# Antibody Fv design against the reactive intermediate deaminase TdcF

Target, bacterial TdcF: MKREVVRVEPISTWLERWKAPASVVTCAGNMVFVSGLPPFDPATGEIAAGASIERQSELVMEQLKLCLVTAGASLDSVMKCNVFCTSAKHFATFNAVYARYFPKDPPTRIFVCIPEWTGPFDVEIDCIAMV

Starting Fv, with each chain numbered sequentially: VH: EVQLVQSGAEVKKPGASVKVSCKASGYNFEYSAMYWVRQAPGQGLEWIGEINVYSDKANFNEKFKSRATLTVDTSTSTAYLELSSLRSEDTAVYYCARAYDDGYWGQGTLVTVSS VL: DIQMTQSPSSLSASVGDRVTITCKASQNIDFSLAWFQQKPGKAPKGLIRSADHLLSGVPSRFSGSGSGTDFTLTISSLQPEDFATYYCQQDWSVPRTFGQGTKVEIK

Predicted starting complex, target first:
């Protein structure tokens, strides 16, 4: 079974500019793996530094959706999401946004808080999906 | 409490420059970005540009790109807009606003350009 | 540049009226639309982000809807303090342009 890299523009270019050693999407067989990504501003390709948790959540969810669609999957085919944040205080706000993308039968999920990371943002999500 | 406090009103002659300051408090300035917007008397809002504090990168409305400079001083949590080669049509109130968070605007700085 | 066109440019209404303001983008901006209120002599105040998301502290009589190119701000029951000018703004692309404004006057 051959692993393939799927480019998702403009995100793949933005991630390379940020010098992250990661592919945006990889696929093998009917499985799709989507990287955790910072909340990029689609107008500029910069991280939306200082955005509200609601706005950061919207950006990462829209990026997730674009990656899935580009790989031939959809939000309905997501099996697992991993969610990372900088504080447990963000849980309610993030969930309100997240529920808009998974209104029925949401995928399995973990929500984990970490003390710090290397960029100016507060929320990150990755996922595994099937085609 | 998030606050954006701007420098006081300025009167300038055509051809001069003006530098408006915007001091931020109550949040992590280094992990933020700032919008600049102006409003001529009786007119609507016009977006000038933005600066991303963490990267020191600016993006501009092309109309202003040749005359506007956006800078930050992280040691004082202050953003600056400098506009050069002033004309009478640059008479406006100039606002800073916290990028990506629409609830936090400075009080405005009136810049009057007259001969 | 993306042009934002508001309708109407002004309106008069009575306290308690339902007020509707529209904003049309010159190209698709998905949900990247904010609404602002500005009272005379004051800085603008954000009301709604992402087309339909009410900002903290904004009264629930304000609501937003729409996607793509056509967006609406609704005030369900106009109050005396709602006398103001309302602006839409897109943040889909740079420059992040504003509509020309809609002045709401109380009869």
């Amino acid at each position: 079974m051959k692993r393939e890299v799927v480019r998702v523009e403009p995100i793949s270019t933005w991630l390379e500019r940020w010098k992250a050693p990661a592919s945006v999407v990889t696929c093998a067989g009917n499985m799709v793996f989507v990287s955790g990504l910072p909340p990029f501003d689609p107008a500029t390709g910069e991280i939306a530094a200082g955005a509200s948790i609601e706005r950061q959540s919207e950006l990462v969810m829209e990026q997730l959706k674009l990656c899935l669609v580009t790989a031939g999957a959809s939000l309905d085919s997501v099996m697992k999401c991993n969610v990372f944040c900088t504080s447990a205080k963000h849980f309610a706000t993030f969930n309100a946004v997240y529920a808009r993308y998974f209104p029925k039968d949401p995928p399995t999920r973990i929500f984990v808080c970490i003390p710090e990371w290397t960029g100016p943002f507060d929320v990150e999500i990755d996922c595994i999906a099937m085609v | 409490e998030v606050q954006l406090v701007q420098s006081g009103a300025e009167v300038k002659k055509p051809g001069a420059s003006v530098k408006v300051s915007c001091k931020a408090s109550g949040y992590n300035f280094e992990y933020s970005a700032m919008y600049w917007v102006r409003q001529a008397p009786g007119q609507g809002l016009e977006w000038i540009g933005e600066i991303n504090v963490y990267s020191d990168k600016a993006n501009f409305n092309e109309k202003f790109k040749s005359r506007a400079t956006l800078t930050v001083d992280t040691s004082t949590s202050t953003a600056y807009l400098e506009l050069s080669s002033l004309r009478s049509e640059d008479t406006a109130v100039y606002y800073c606003a916290r990028a990506y968070d629409d609830g936090y605007w400075g009080q405005g700085t009136l810049v009057t350009v007259s001969s | 540049d993306i042009q934002m066109t508001q309708s109407p440019s002004s309106l008069s209404a009575s306290v308690g009226d339902r007020v509707t303001i529209t904003c049309k983008a010159s190209q698709n901006i998905d949900f990247s639309l904010a609404w602002f209120q500005q009272k005379p002599g004051k800085a603008p105040k954000g009301l709604i982000r992402s087309a339909d998301h009410l900002l903290s502290g904004v009264p629930s009589r304000f609501s937003g809807s729409g996607s793509g190119t056509d967006f609406t701000l609704t005030i369900s029951s106009l109050q005396p303090e709602d006398f103001a000018t309302y602006y839409c703004q897109q943040d889909w692309s740079v420059p992040r342009t504003f509509g020309q404004g809609t002045k709401v006057e109380i009869k």

No experimental measurements were used, so all structures and binding effects are computational predictions.

## Trial 1: heavy-chain A33->M + N59->S + R98->S

In the starting design, the first reference, heavy-chain A33 and R98 hydrogen-bonded to the target backbone at A49 and G50, respectively, while N59 grazed target T44. Predicted target engagement fell sharply. The variant could not be placed reliably, possibly because its hold on the A49–G50 loop was disturbed.

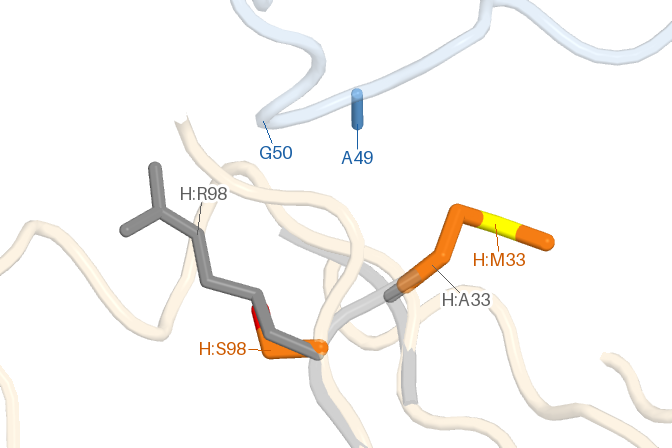
Heavy-chain A33->M + R98->S near target A49 and G50, overlaid on the earlier pose, with old side chains gray, new ones orange and target residues blue. These views use one predicted model apiece and draw its polar contacts as dashes; the text follows the consensus of the predictions, so the two can differ.

## Trial 2: heavy-chain Y31->H + Y100->L

Heavy-chain Y31 lay against target P120 and shared a backbone hydrogen bond with G50. Heavy-chain Y100 hydrogen-bonded to target D41 and packed against D41, A48 and A51. Modelled binding was greatly diminished, and no dependable pose emerged. Leucine lacks tyrosine's hydroxyl and flat ring, a plausible cost, although histidine may also have contributed.

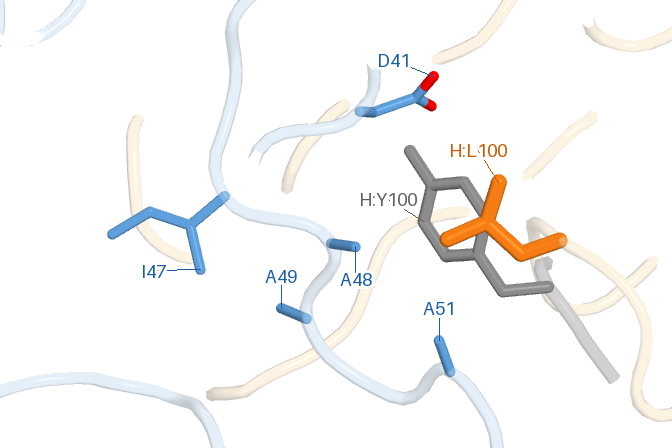
Heavy-chain Y100->L beside target D41, A48 and A51.

## Trial 3: heavy-chain Y31->N + light-chain H53->R

Heavy-chain Y31 contacted target G50 and P120, while light-chain H53 rested on target E54 and hydrogen-bonded to R100. The predicted interaction benefited, and this variant became the reference.

Heavy-chain N31 kept the tyrosine's contacts, suggesting that a ring was unnecessary there. Light-chain R53 packed against target R100 despite their like charges, and light-chain R49 gained packing on target E54. These contacts did not clearly explain the gain.

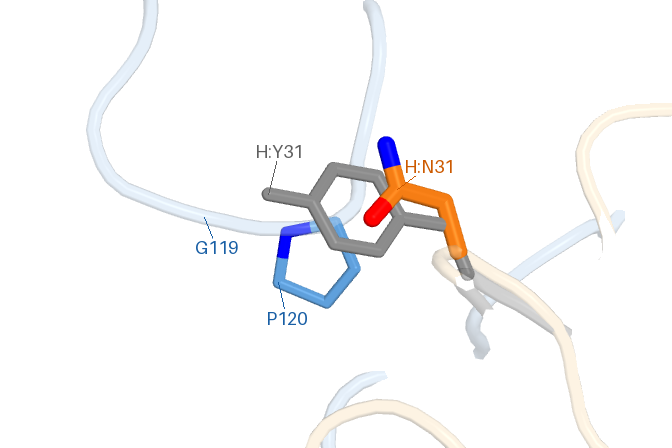
Heavy-chain Y31->N beside target G119 and P120.

## Trial 4: heavy-chain Y54->W + N59->F

Heavy-chain Y54 packed against target P120, and N59 only brushed T44. The binding outlook was likely neutral, so the reference was kept. W54 covered target G119 as well as P120, and F59 settled against T44 and E46. However, heavy-chain R98 lost its hydrogen bond to target G50, which may have offset the added packing.

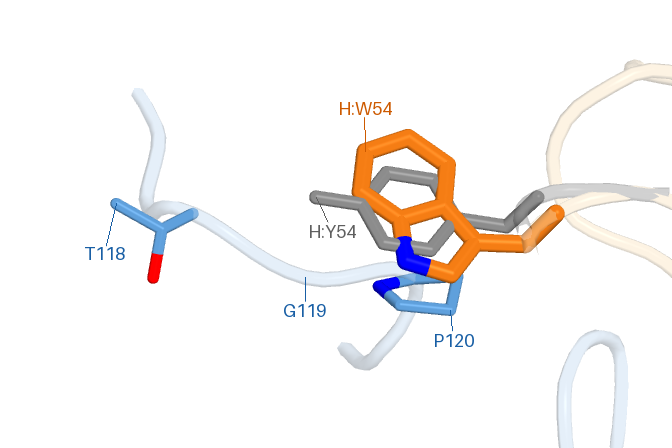
Heavy-chain Y54->W beside target T118, G119 and P120.

## Trial 5: heavy-chain Y100->W + light-chain R49->K

Heavy-chain Y100 sat against target D41, A48 and A51. Light-chain R49, a framework residue, formed salt bridges with target E54 and E58 and lay against R55. Carrying these mutations, the Fv was predicted to bind far more weakly than the reference, and its placement was uncertain. Tryptophan may have been too bulky, and lysine may have bridged the glutamates less well than arginine's broad guanidinium group.

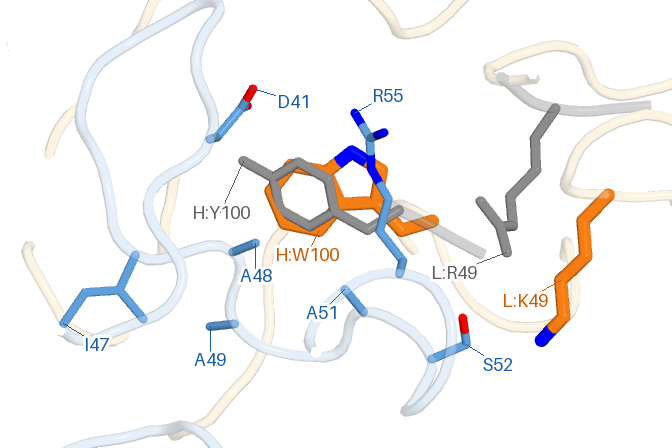
Heavy-chain Y100->W + light-chain R49->K with target residues including D41, A48, A51 and R55.

## Trial 6: heavy-chain Y100->N + light-chain R96->I

Both original residues engaged target D41, heavy-chain Y100 through a hydrogen bond and light-chain R96 through a salt bridge. Computed engagement was much reduced, with no trustworthy pose. A short amide and a hydrocarbon probably left that carboxylate without good partners.

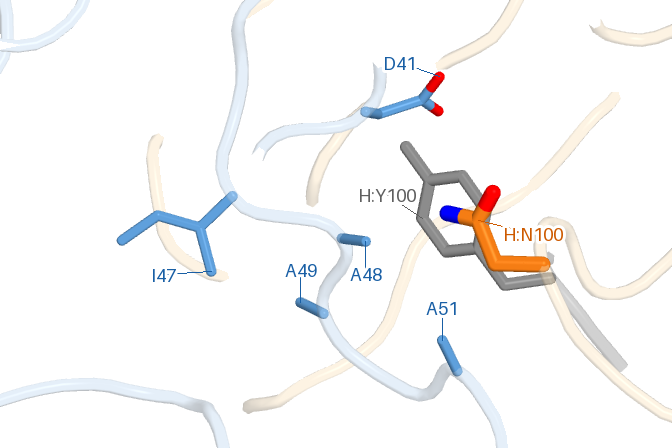
Heavy-chain Y100->N beside target D41 and the I47–A51 stretch.

## Trial 7: heavy-chain K57->H + light-chain D91->F

Heavy-chain K57 formed a salt bridge with target E46, close to the like-charged R17. Light-chain D91 skimmed target D41 and A43, though in the starting model it had paired with R55. Predicted binding dropped steeply, and the complex could not be modelled with confidence. The shorter, mostly neutral histidine may have lost the salt bridge, while phenylalanine put a nonpolar ring in charged surroundings.

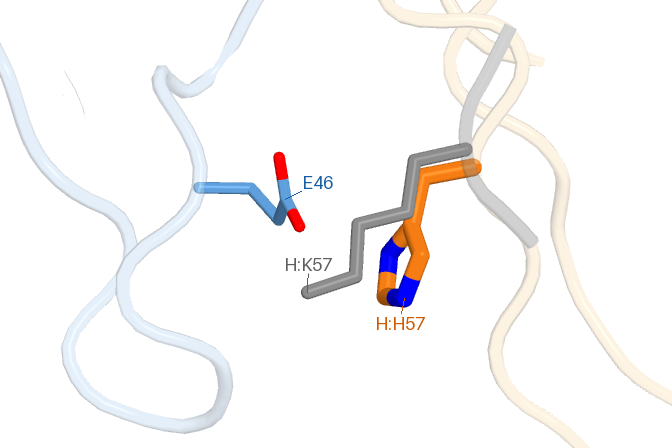
Heavy-chain K57->H beside target E46.

## Trial 8: heavy-chain N52->R + light-chain S50->G

Heavy-chain N52 hydrogen-bonded to the backbone of target I47, and light-chain S50 made slight contact with target R55 and E58. The modelled interaction suffered badly, leaving no reliable pose. Arginine may have been too long for a spot where a compact amide met the backbone, but the glycine's effect was not separated.

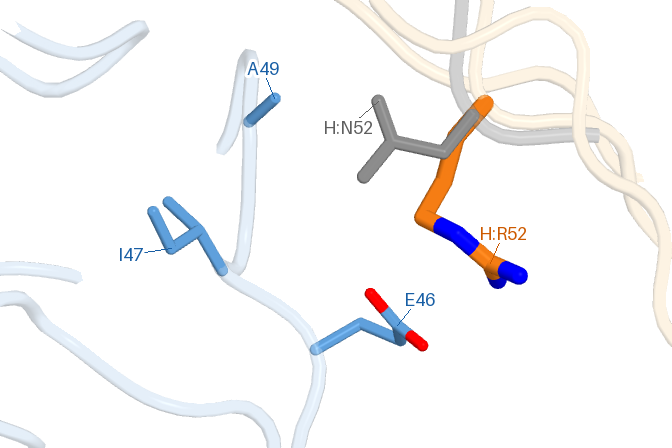
Heavy-chain N52->R beside target E46, I47 and A49.

## Trial 9: heavy-chain A33->F + N52->I

Heavy-chain A33 lightly touched target A49, and N52 held the backbone of target I47. The predicted outlook for binding was strongly negative, and the pose was uncertain. Isoleucine's side chain cannot hydrogen-bond, and phenylalanine may have crowded the target loop.

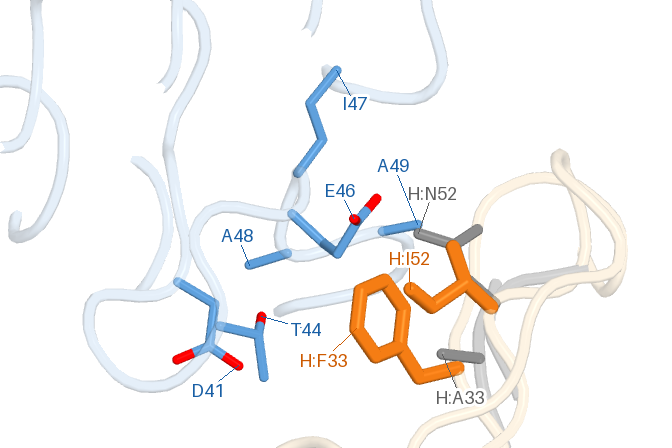
Heavy-chain A33->F + N52->I near target I47, A48 and A49, overlaid on the earlier pose.

## Trial 10: heavy-chain Y54->Q + light-chain R53->Y

Heavy-chain Y54 rested on target P120, and light-chain R53 on target R100. This variant's predicted interaction was far weaker than that of the reference, with no convincing placement. Glutamine gave up an aromatic face suited to proline, and tyrosine removed a positive charge near target E54. Either could have mattered.

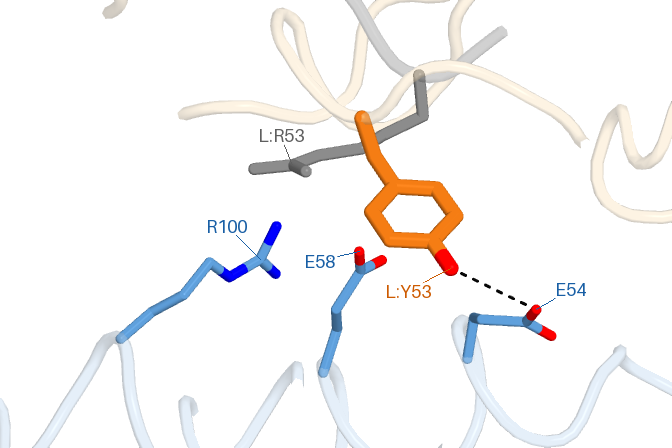
Light-chain R53->Y beside target E54, E58 and R100.

## Trial 11: heavy-chain Y54->F + light-chain D91->Q

Heavy-chain Y54 packed on target P120, while light-chain D91 was at the fringe of target D41 and A43. Predicted engagement declined sharply, and no dependable pose was found. The reference contacts did not explain so large an effect, although the lost hydroxyl or negative charge may have been important.

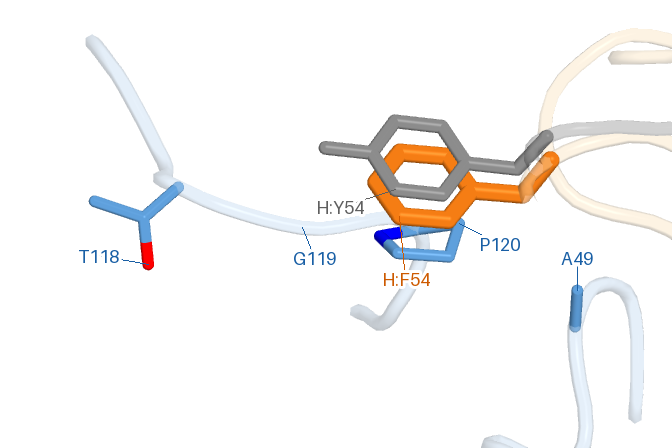
Heavy-chain Y54->F near target A49, T118, G119 and P120, overlaid on the earlier pose.

## Trial 12: heavy-chain N31->R + N59->F

Heavy-chain N31 contacted target G50 and P120, and N59 grazed T44. Modelled binding was enhanced, making this variant the new reference.

R31 kept the earlier contacts and added a hydrogen bond to the backbone of target G119. F59 again packed against target T44 and E46. Heavy-chain Y54 gained contact with target G119, while light-chain R49 lost its packing on target R55. Arginine's reach plausibly helped, but neither mutation was tested alone.

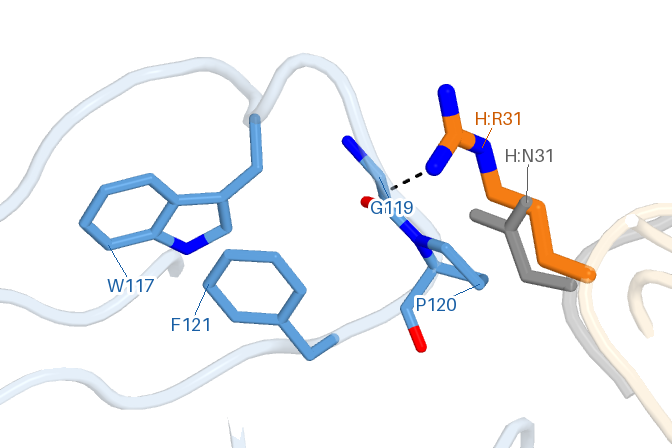
Heavy-chain N31->R beside target W117, G119, P120 and F121.

## Trial 13: heavy-chain A33->M + light-chain R49->Q

Heavy-chain A33 just reached target A49, and light-chain R49 formed salt bridges with target E54 and E58. The predicted interaction suffered heavily.

Heavy-chain M33 added no real contact, and light-chain Q49 had no lasting contact with the target. Heavy-chain Y54 lost a hydrogen bond to target T118, and heavy-chain Y100 shifted its packing from target D41 to G50. Losing the salt bridges was a likely cause, and a new hydrogen bond from light-chain S32 to target R55 evidently did not compensate.

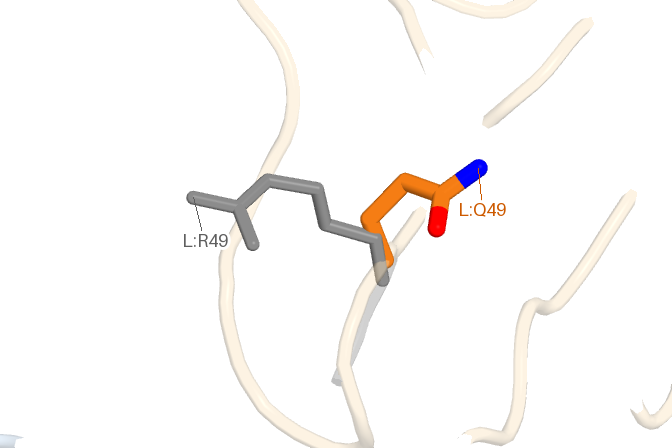
Light-chain R49->Q, with the old binder overlaid on the new pose and no target residue near enough to draw.

## Trial 14: light-chain D30->K + S32->Y + V94->L

Light-chain D30 and S32 had no persistent target contacts, and V94 only brushed target A43 and T44. The predicted binding outlook was positive, and the variant became the reference.

K30 formed a salt bridge with target E62, Y32 packed against P42 and L59, and L94 against A43 and T44. Light-chain F31 and R53 gained packing on target E58 and E54, respectively. Heavy-chain A33 regained its backbone hydrogen bond to target A49, though heavy-chain Y54 left target G119. Matching charge and filling unused space probably helped, with each mutation's share unknown.

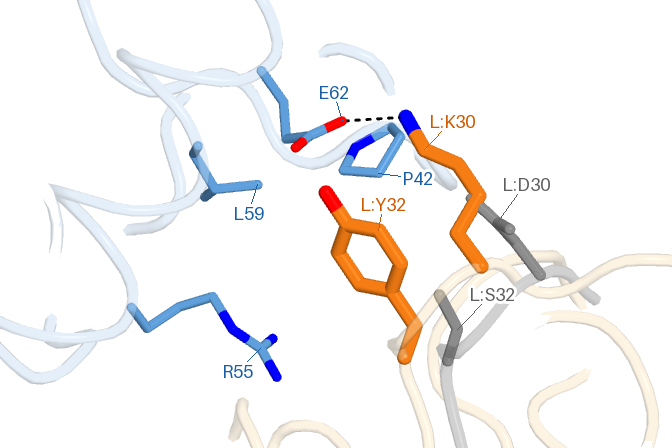
Light-chain D30->K + S32->Y beside target P42, R55, L59 and E62.

## Trial 15: heavy-chain R31->V + S32->F + light-chain R49->N

Heavy-chain R31 hydrogen-bonded to target G50 and G119 and packed on P120, while heavy-chain S32 skimmed target A49 and G50. Light-chain R49 paired with target E54 and E58. With these mutations, the computed interaction was much weaker than that of the reference.

Heavy-chain V31 kept only the P120 contact, F32 lay against target G50, and light-chain N49 merely grazed target R55. Heavy-chain A33 and N52 lost their hydrogen bonds to the target backbone, although heavy-chain Y54 gained one to target I47, along with packing. The lost polar contacts likely outweighed these gains.

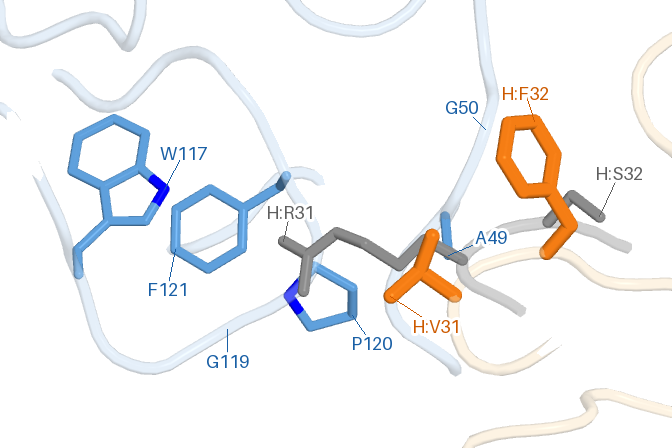
Heavy-chain R31->V + S32->F beside target A49, G50, G119 and P120.

## Trial 16: heavy-chain R31->I + light-chain F31->V

Heavy-chain R31 contacted target G50, G119 and P120, and light-chain F31 packed against target E58 and E62. Predicted engagement was greatly reduced.

Heavy-chain I31 kept the G50 and P120 contacts and touched target A49, but lost the G119 hydrogen bond. Light-chain V31 was apparently too short to reach the target helix. Heavy-chain A33 lost its hydrogen bond to target A49, and light-chain Y32 slipped off target P42, suggesting that both chains had loosened their hold.

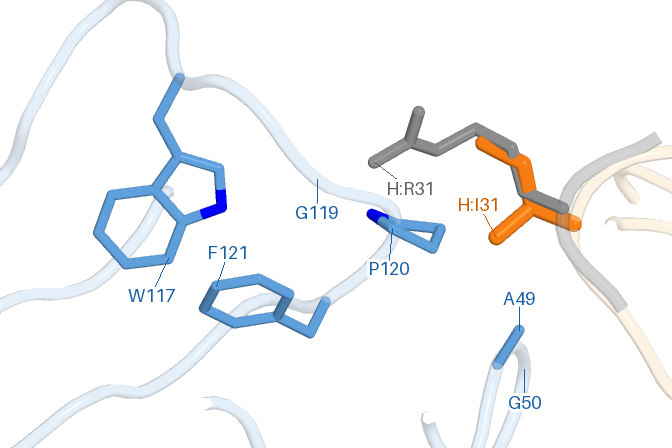
Heavy-chain R31->I beside target A49, G50, G119 and P120.

## Final design and target preferences

The trial 14 variant was the best overall, with a confidently modelled interface and far better predicted binding than the start. It carried heavy-chain Y31->R + N59->F and light-chain D30->K + S32->Y + H53->R + V94->L.

Final sequence: VH: EVQLVQSGAEVKKPGASVKVSCKASGYNFERSAMYWVRQAPGQGLEWIGEINVYSDKAFFNEKFKSRATLTVDTSTSTAYLELSSLRSEDTAVYYCARAYDDGYWGQGTLVTVSS VL: DIQMTQSPSSLSASVGDRVTITCKASQNIKFYLAWFQQKPGKAPKGLIRSADRLLSGVPSRFSGSGSGTDFTLTISSLQPEDFATYYCQQDWSLPRTFGQGTKVEIK

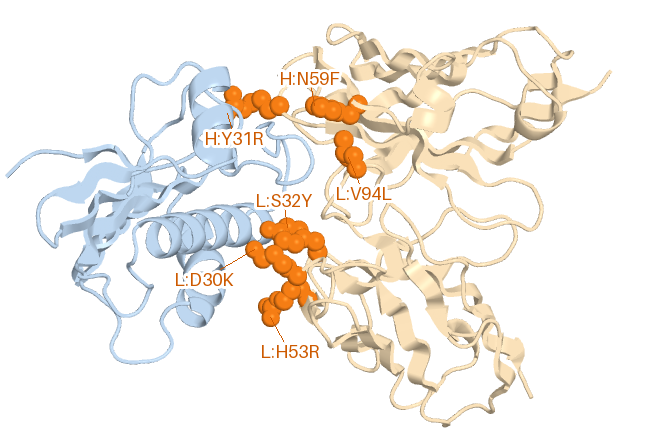
The final complex, with the target pale blue, the binder pale orange and side chains that differ from the start as orange spheres.

Because mutations came in groups, preferences at single positions remained inferences. On the target's D41–A51 loop, the predictions favored a small residue at heavy-chain 33, and N52 for hydrogen bonding to the backbone. Target D41 was served by heavy-chain Y100 and light-chain R96, and target E46 by heavy-chain K57. Larger nonpolar side chains fitted at heavy-chain 59 and light-chain 94. Around target G119 and P120, the predictions favored arginine at heavy-chain 31 and tyrosine at 54, where tryptophan also appeared tolerated.

Along the target's E54–E62 helix, they favored positive charges at light-chain 30, 49 and 53, aromatic rings at light-chain 31 and 32, and light-chain D91 opposite target R55.

The predictions argued against bulk at heavy-chain 33, valine or isoleucine at heavy-chain 31, and shrinking light-chain F31. They also disfavored every variant that replaced heavy-chain N52 or Y100, or light-chain R49 or D91, even with a chemically similar residue.